# Side-chain replacements in a minibinder for a ParB-like nuclease

The target, a ParB-like nuclease or one domain of it: MAVKWLDEPETHDYDAAAAYLSMLAENDSVDGTVASLKAAKPVFRKAKDILRAADLKLLPETNAHVRSDLAKISDGKKLSPILLVRGSAVGGFPLQIADGYHRVCASYLTDENTDIPCHLVSWQ

The starting minibinder, 93 residues long: SAEKKLTKKQEKEMKKLIKKAQKELKKLFKKNASKEEIEKVLNKFLDAFEKVDPDLKDAVKEAKRAQKKAKTKMAVTVAYREFLQVNLEFPNS

Computed backbone of the complex, before any changes:
């Protein structure tokens, strides 16, 4: 079964990304980074590459959010594209999944080789 | 998977500490605080988390080590965010 994706993230996805990034940086940087995410064209990445770059484990289907996303996939519903902010080797931190960690996990569990649409930007 | 469950009292205390830490981080970012000042404040919160749940001792030690090795302010805050994500992320309802 193929995972289906919306063409664009929704407003609440950007709000969730802002909330996540606000734990990491001051408001001007967060606002600039979210604006960059909104302006980005999608790129495609595999779930396994996203998790490895983010240094995050695969969450199991017993996780409530992963289970909810798996149900959407099973019902043929579309998922929102993933919002990513690049890490920095110089800065010493990995890729940040600003929104969509559970969707990445659900996509992995469906087909680890699925090409996932992402908005991938650098910190502003 | 059998995950450790916090008591309702511990969970309430953890949520309160997380909110307080977020308020302090906003203040530190606003005044352009140093990496060392951010680390010092976050270490106090890590100690507070350990007091609420002593089983976090090893995780707190690892988080402090990661913060100390961090080269930048953002790497310090990422280490703290990782601690929260791995150890204190509660099941969603």
């Amino acid at each position: 079964m193929a995972v289906k994706w919306l063409d664009e993230p929704e407003t609440h996805d950007y709000d969730a990304a802002a909330a996540y990034l606000s734990m990491l940086a001051e408001n001007d940087s967060v606002d600039g980074t979210v604006a960059s995410l909104k302006a980005a064209k999608p790129v495609f990445r595999k779930a396994k590459d996203i998790l490895r770059a983010a240094d995050l484990k695969l969450l199991p289907e017993t996780n409530a959010h992963v289970r909810s996303d798996l149900a959407k996939i099973s019902d043929g519903k579309k998922l929102s594209p993933i919002l990513l902010v690049r890490g920095s080797a110089v800065g010493g931190f990995p890729l940040q999944i600003a929104d969509g960690y559970h969707r990445v996990c659900a996509s992995y569990l469906t087909d680890e080789n699925t090409d996932i649409p992402c908005h991938l930007v650098s910190w502003q | 998977s059998a995950e450790k469950k916090l008591t309702k009292k511990q969970e309430k205390e953890m949520k309160k500490l997380i909110k307080k830490a977020q308020k302090e981080l906003k203040k530190l970012f606003k005044k352009n605080a140093s990496k060392e000042e951010i680390e010092k404040v976050l270490n106090k919160f890590l100690d507070a988390f350990e007091k609420v749940d002593p089983d976090l001792k090893d995780a707190v030690k690892e988080a402090k080590r990661a913060q100390k090795k961090a080269k930048t302010k953002m790497a310090v805050t990422v280490a703290y965010r990782e601690f929260l994500q791995v150890n204190l992320e509660f099941p969603n309802s």

The site included the target's helical Tyr20, Met23 and Leu24 and a loop bearing Gly91 and Phe93. The binder met this largely nonpolar surface with its first and fourth helices. All structures and binding outcomes described here were predicted by computation, and none was measured.

## The target's Gly91 loop and Leu24

The first variant changed binder alanine 75 to isoleucine, where the fourth helix grazed the target's Gly91, Gly92 and Phe93. The result was a large predicted loss. No reliable complex emerged, possibly because a branched side chain could not fit so near the loop's backbone.

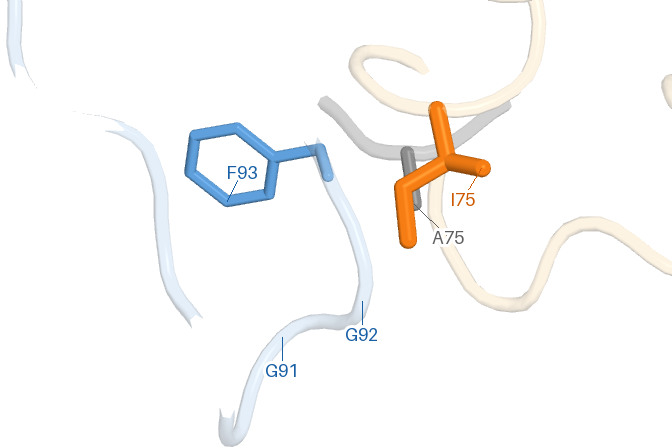
Alanine 75 to isoleucine beside target Gly91, Gly92 and Phe93, with the old side chain gray, the new one orange and target residues blue. The close-ups each come from a single predicted structure, whose polar contacts are dashed; the text follows the consensus of the predictions, so the two can differ.

On the same helix, valine 78 to leucine altered a residue resting against target Leu24 and Phe93. Predicted binding fell sharply. The binder's placement became uncertain, which suggests that shape mattered here as well as hydrophobicity, since leucine reaches farther than valine.

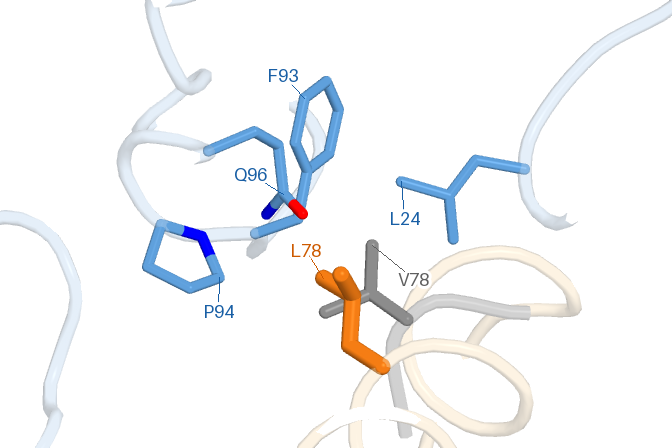
Valine 78 to leucine among target Leu24, Phe93, Pro94 and Gln96.

Threonine 72 to leucine replaced a binder loop residue that lay against target Gly91 and hydrogen-bonded to its backbone. Predicted binding was reduced, and the model settled on no clear arrangement. Leucine has no hydroxyl, so losing that bond is a plausible cause.

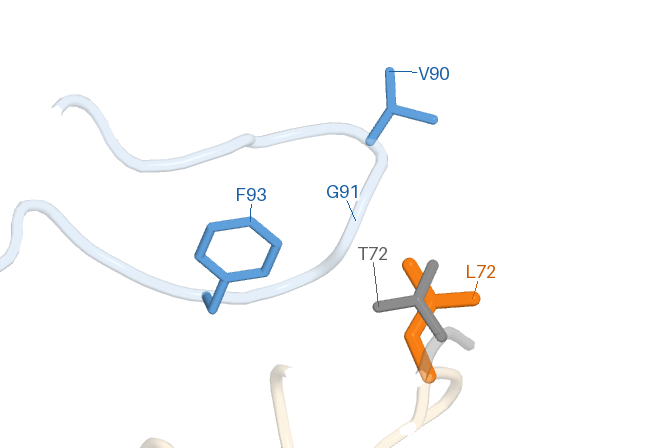
Threonine 72 to leucine near target Val90, Gly91 and Phe93.

Binder Thr77 touched target Leu24 and hydrogen-bonded to its backbone. Changing threonine 77 to methionine brought a predicted loss, with no trustworthy view of the new contacts. The longer side chain may have fitted poorly where the chains approached closely.

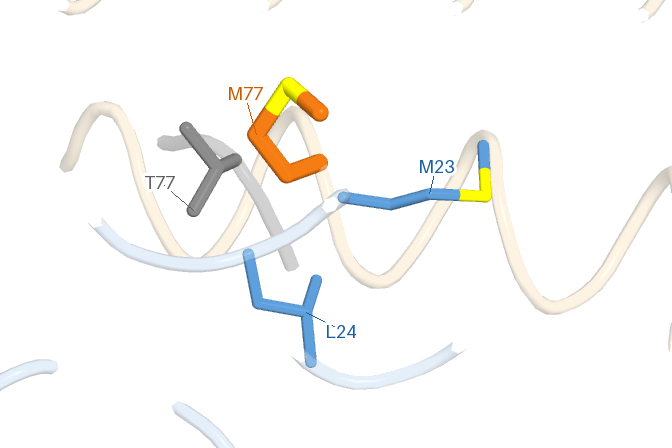
Threonine 77 to methionine beside target Met23 and Leu24.

## Around the target's Met23 and Phe93

One variant combined phenylalanine 29 to valine with methionine 74 to valine. On the binder's first helix, Phe29 covered target Met23 through Glu26, while on the fourth, Met74 met target Phe93 and Trp123. Predicted binding was greatly reduced, and the binder could not be placed with confidence. The shorter side chains probably buried less surface, though their separate effects are unknown.

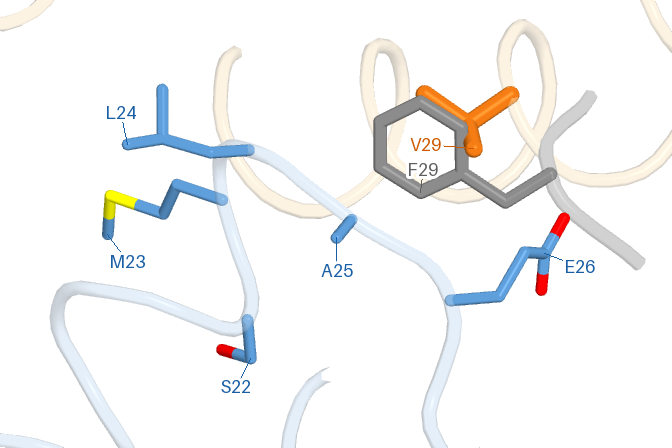
Phenylalanine 29 to valine against target Ser22 through Glu26.

Another paired leucine 84 to tyrosine with asparagine 92 to phenylalanine. Leu84, on the fourth helix, brushed target Met23, and Asn92, in the binder's tail, had no consistent partner. The pair gave a predicted loss, without a dependable structure to explain it. The starting design remained the running best.

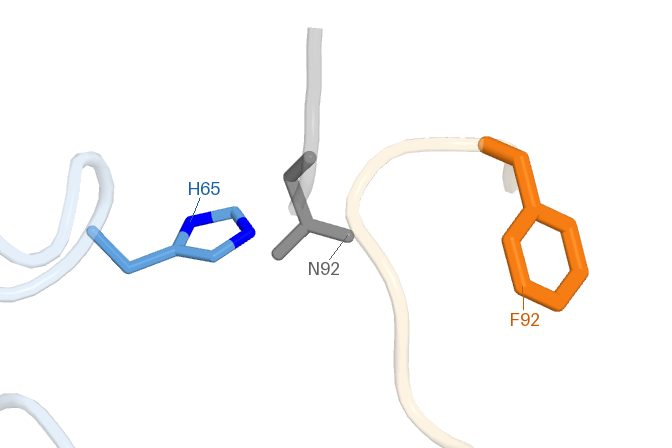
Asparagine 92 to phenylalanine near target His65, with the variant laid onto the earlier design's pose.

## The binder's tail and fourth helix

Glutamate 89 to glycine changed a tail residue that made no lasting contact with the target. A large predicted gain followed, and this variant became the running best. Gly89 had no steady partner either, so contacts do not explain the result. Glycine's flexibility or the removal of a negative charge may have helped the tail settle.

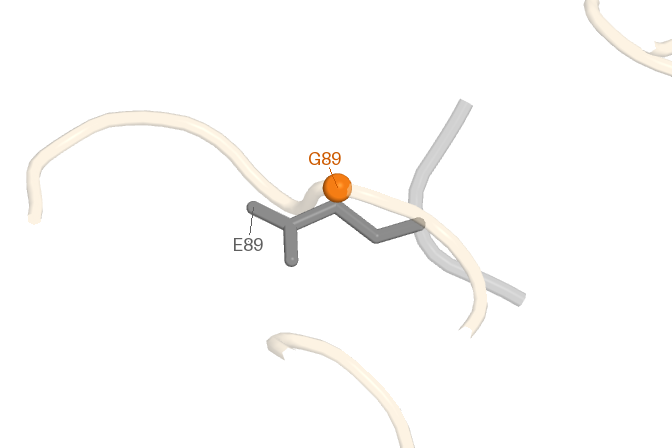
Glutamate 89 to glycine, with no target residue close enough to draw.

With Gly89 retained, tyrosine 80 to phenylalanine and glutamate 82 to glutamine were made together on the fourth helix. Tyr80 had skimmed target Met23, and Glu82 had sat near the like charge of target Asp55. Predicted binding improved, and both replacements joined the running best.

Phe80 now rested on target Met23, while Gln82 met target Leu56 and hydrogen-bonded to the backbone of target Ala54. Binder Gln85 gained contact with target Tyr20 and a bond to the backbone of target Ile97, and binder Val86 reached target Tyr101. Binder Thr77 lost its hydrogen bond. Relief of charge repulsion is a reasonable explanation, but neither replacement was tested alone.

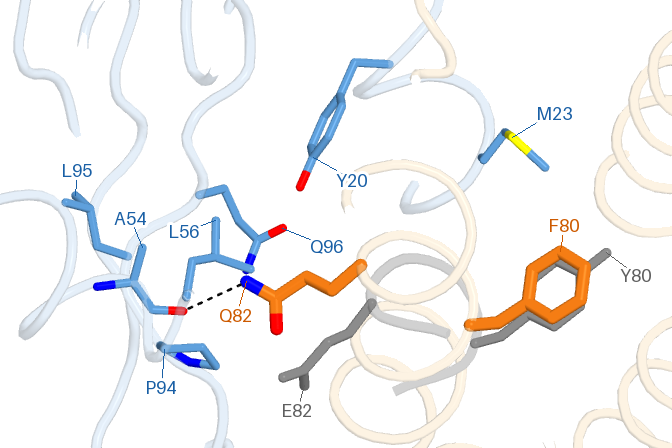
Glutamate 82 to glutamine and tyrosine 80 to phenylalanine, with target residues including Tyr20, Met23, Ala54 and Leu56.

Serine 93 to arginine replaced the binder's terminal residue, which in the running best hydrogen-bonded to target Asp99. This produced a predicted loss. Arg93 only grazed target His12, Ala16, Asp99, Gly100 and Arg103. Although arginine can pair with aspartate, it may have been too long here, or repelled by the target's Arg103.

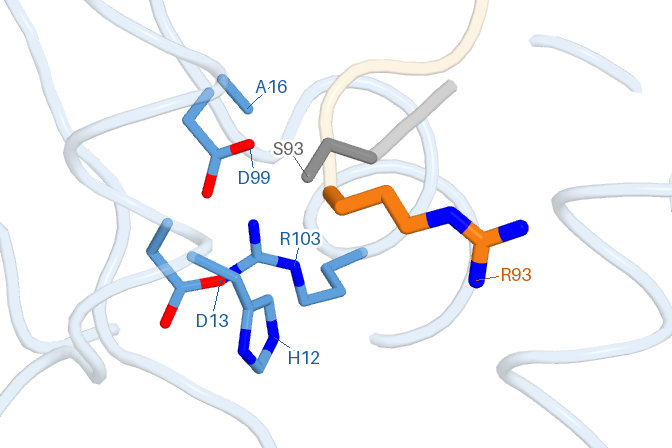
Serine 93 to arginine near target His12, Asp13, Ala16, Asp99 and Arg103.

Glutamine 82 to phenylalanine came with leucine 84 to lysine. Gln82 had engaged target Ala54 and Leu56, and Leu84 by now lay against target Met23. Predicted binding dropped steeply, leaving no credible bound arrangement. The loss of the amide's hydrogen bond, a charge beside nonpolar Met23, or both could have been responsible.

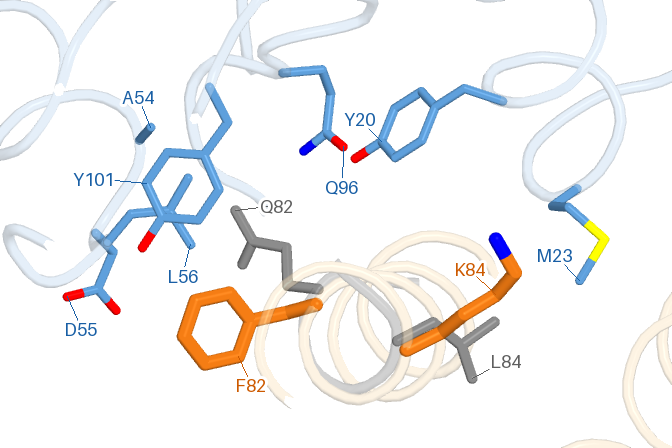
Glutamine 82 to phenylalanine and leucine 84 to lysine, with target residues including Met23, Ala54, Asp55 and Leu56.

## Along the target's Tyr20 helix

Phenylalanine 29 to leucine replaced the binder ring lying across target Met23, Leu24 and Ala25. Predicted binding was essentially unchanged, and Phe29 stayed. Leu29 kept only the contact with Ala25, and binder Thr77 came away from target Leu24. The ring's full coverage was apparently dispensable in this design.

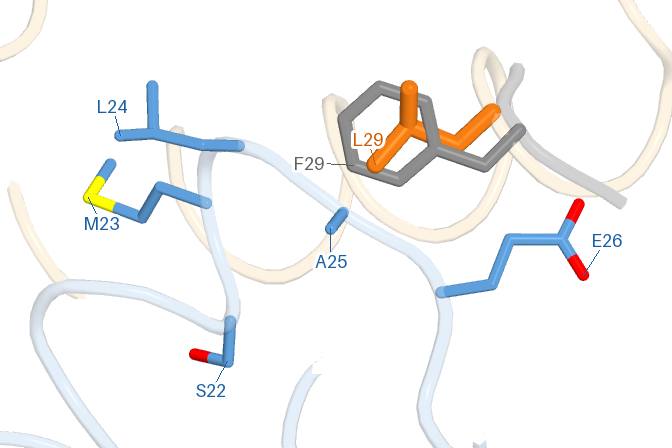
Phenylalanine 29 to leucine beside target Ser22 through Glu26.

Arginine 81 to alanine shortened a fourth-helix side chain that spanned target Tyr20, Met23 and Leu24. The variant showed a predicted gain and became the running best. Ala81 kept only Tyr20, but binder Phe90 settled onto target Ala19 and Tyr20, and binder Gln22 hydrogen-bonded to the backbone of Ala19. Meanwhile, binder Val78 lost contact with target Pro94, and binder Phe80 with target Met23. Removing a long, charged side chain may have let its neighbours close around the target helix.

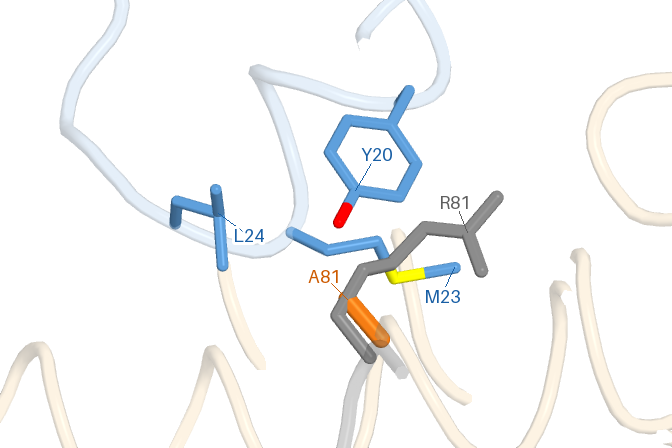
Arginine 81 to alanine facing target Tyr20, Met23 and Leu24.

## The binder's ends and the surface near target Tyr101

Asparagine 92 to tyrosine altered a tail residue that now lightly touched target His65. Predicted binding held about level, so the replacement was not kept. Tyr92 brushed target Ala16 instead, and probably neither contact contributed much.

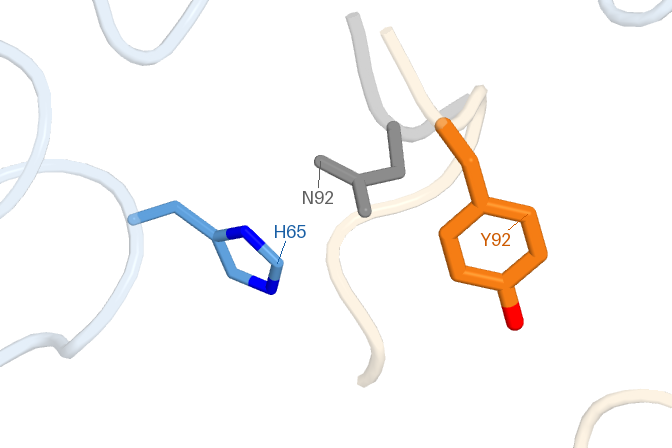
Asparagine 92 to tyrosine, shown with target His65.

Binder Gln85 lay against target Tyr20 and Tyr101 and bonded to the backbone of target Ile97. Changing glutamine 85 to methionine made little predicted difference, and the running best stood. Met85 contacted target Leu56 and Tyr101, so new nonpolar packing may have offset the lost hydrogen bond.

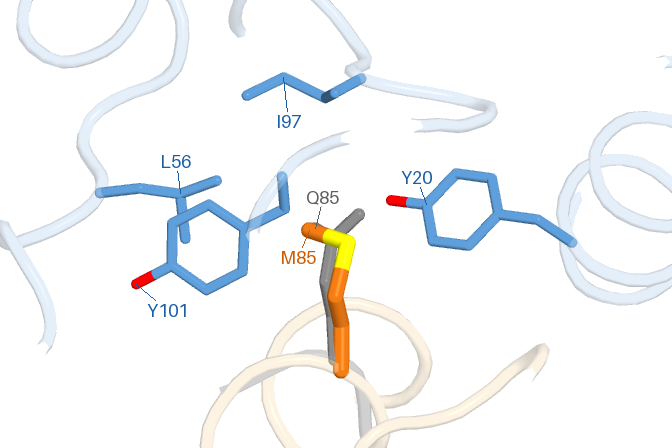
Glutamine 85 to methionine among target Tyr20, Leu56, Ile97 and Tyr101.

Near the binder's N terminus, alanine 2 to lysine replaced a loop residue that just reached target Thr62. There was no appreciable predicted gain or loss. Lys2 found no steady partner, presumably remaining in solvent, and was not carried forward.

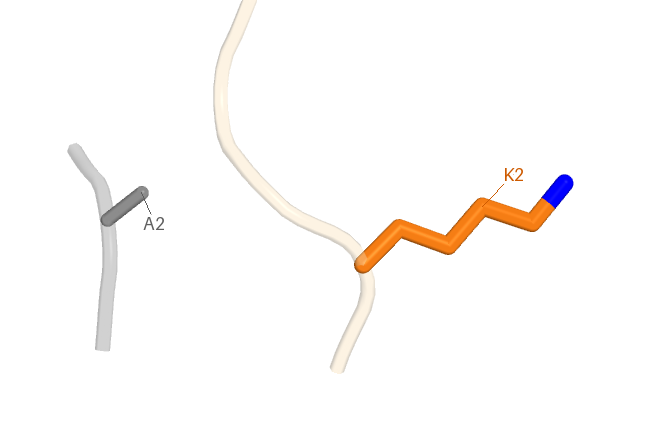
Alanine 2 to lysine, with the old binder laid onto the new pose and no target residue near enough to draw.

Alanine 2 to leucine put a larger nonpolar group at the same faint contact with target Thr62. Predicted binding again stayed much the same, and Ala2 was retained. Leu2 also made no lasting contact, suggesting that this position mattered little to the interface.

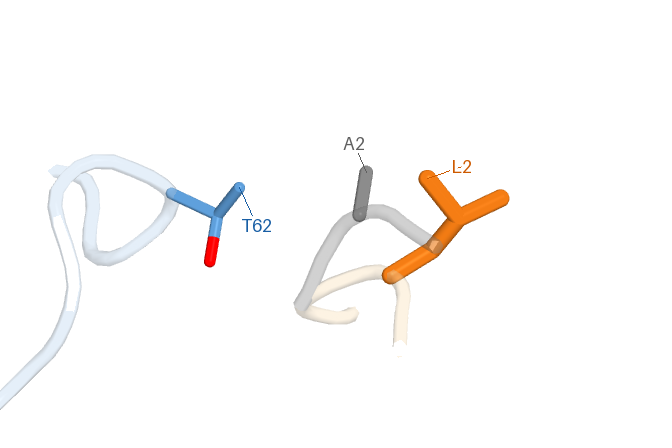
Alanine 2 to leucine near target Thr62.

Alanine 81 to tryptophan was combined with glutamine 85 to asparagine. Both original residues touched target Tyr20, and Gln85 also engaged target Ile97 and Tyr101. The predicted loss was large. Trp81 lay on target Tyr20 and Met23, while Asn85 kept only Tyr101. Binder Gln22 lost its bond to target Ala19, and binder Leu84 and Val86 left target Met23 and Tyr101, respectively. New contacts from binder Val78 to target Pro94, and from binder Gln82 to the backbone of target Asp55, did not compensate. Tryptophan may have wedged the surfaces apart, and asparagine may have been too short to reach Ile97, but the effects cannot be separated.

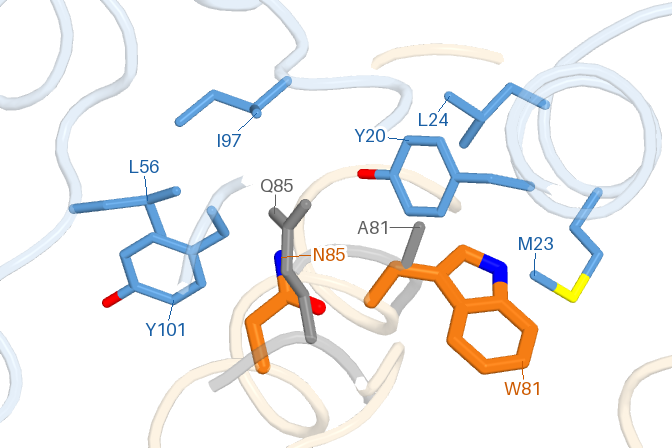
Glutamine 85 to asparagine and alanine 81 to tryptophan, with target residues including Tyr20, Met23, Ile97 and Tyr101.

## The whole interface

The best design overall carried glutamate 89 to glycine, tyrosine 80 to phenylalanine, glutamate 82 to glutamine and arginine 81 to alanine. It had a confidently modelled interface and a large predicted gain over the start.

Its sequence: SAEKKLTKKQEKEMKKLIKKAQKELKKLFKKNASKEEIEKVLNKFLDAFEKVDPDLKDAVKEAKRAQKKAKTKMAVTVAFAQFLQVNLGFPNS

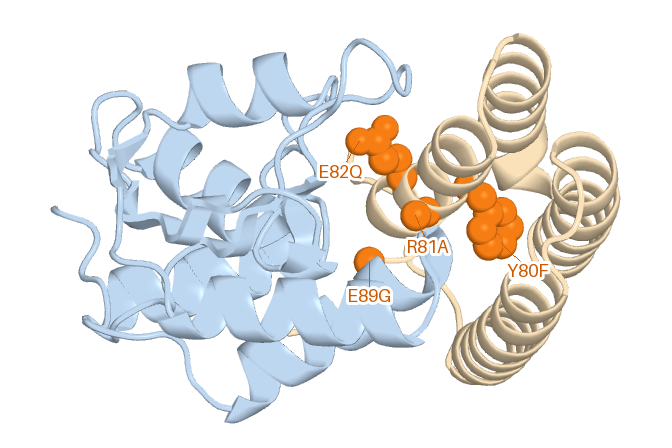
The final complex, with the target pale blue, the binder pale orange and side chains that differ from the start as orange spheres.

The predictions favored a binder that covered the target's Tyr20, Met23, Leu24 and Phe93 with closely fitting nonpolar groups, supplied here by Leu25, Phe29, Met74, Val78, Leu84 and Phe90. They preferred compact residues at binder positions 75, 78 and 81, threonines at 72 and 77, and glycine over glutamate at 89. Neutral Gln82, introduced alongside Phe80, suited the surface near target Asp55, and binder Gln22, Gln82 and Gln85 all bonded to target backbone. Leucine at binder position 29, methionine at 85, tyrosine at 92 and both replacements at 2 were tolerated.

The models disfavored extra bulk against the target's Gly91 loop and arginine at binder positions 81 and 93. Less certainly, because the evidence came from paired replacements, they also argued against valines at 29 and 74, an acidic or aromatic residue at 82, lysine or tyrosine at 84, and tryptophan at 81 together with asparagine at 85.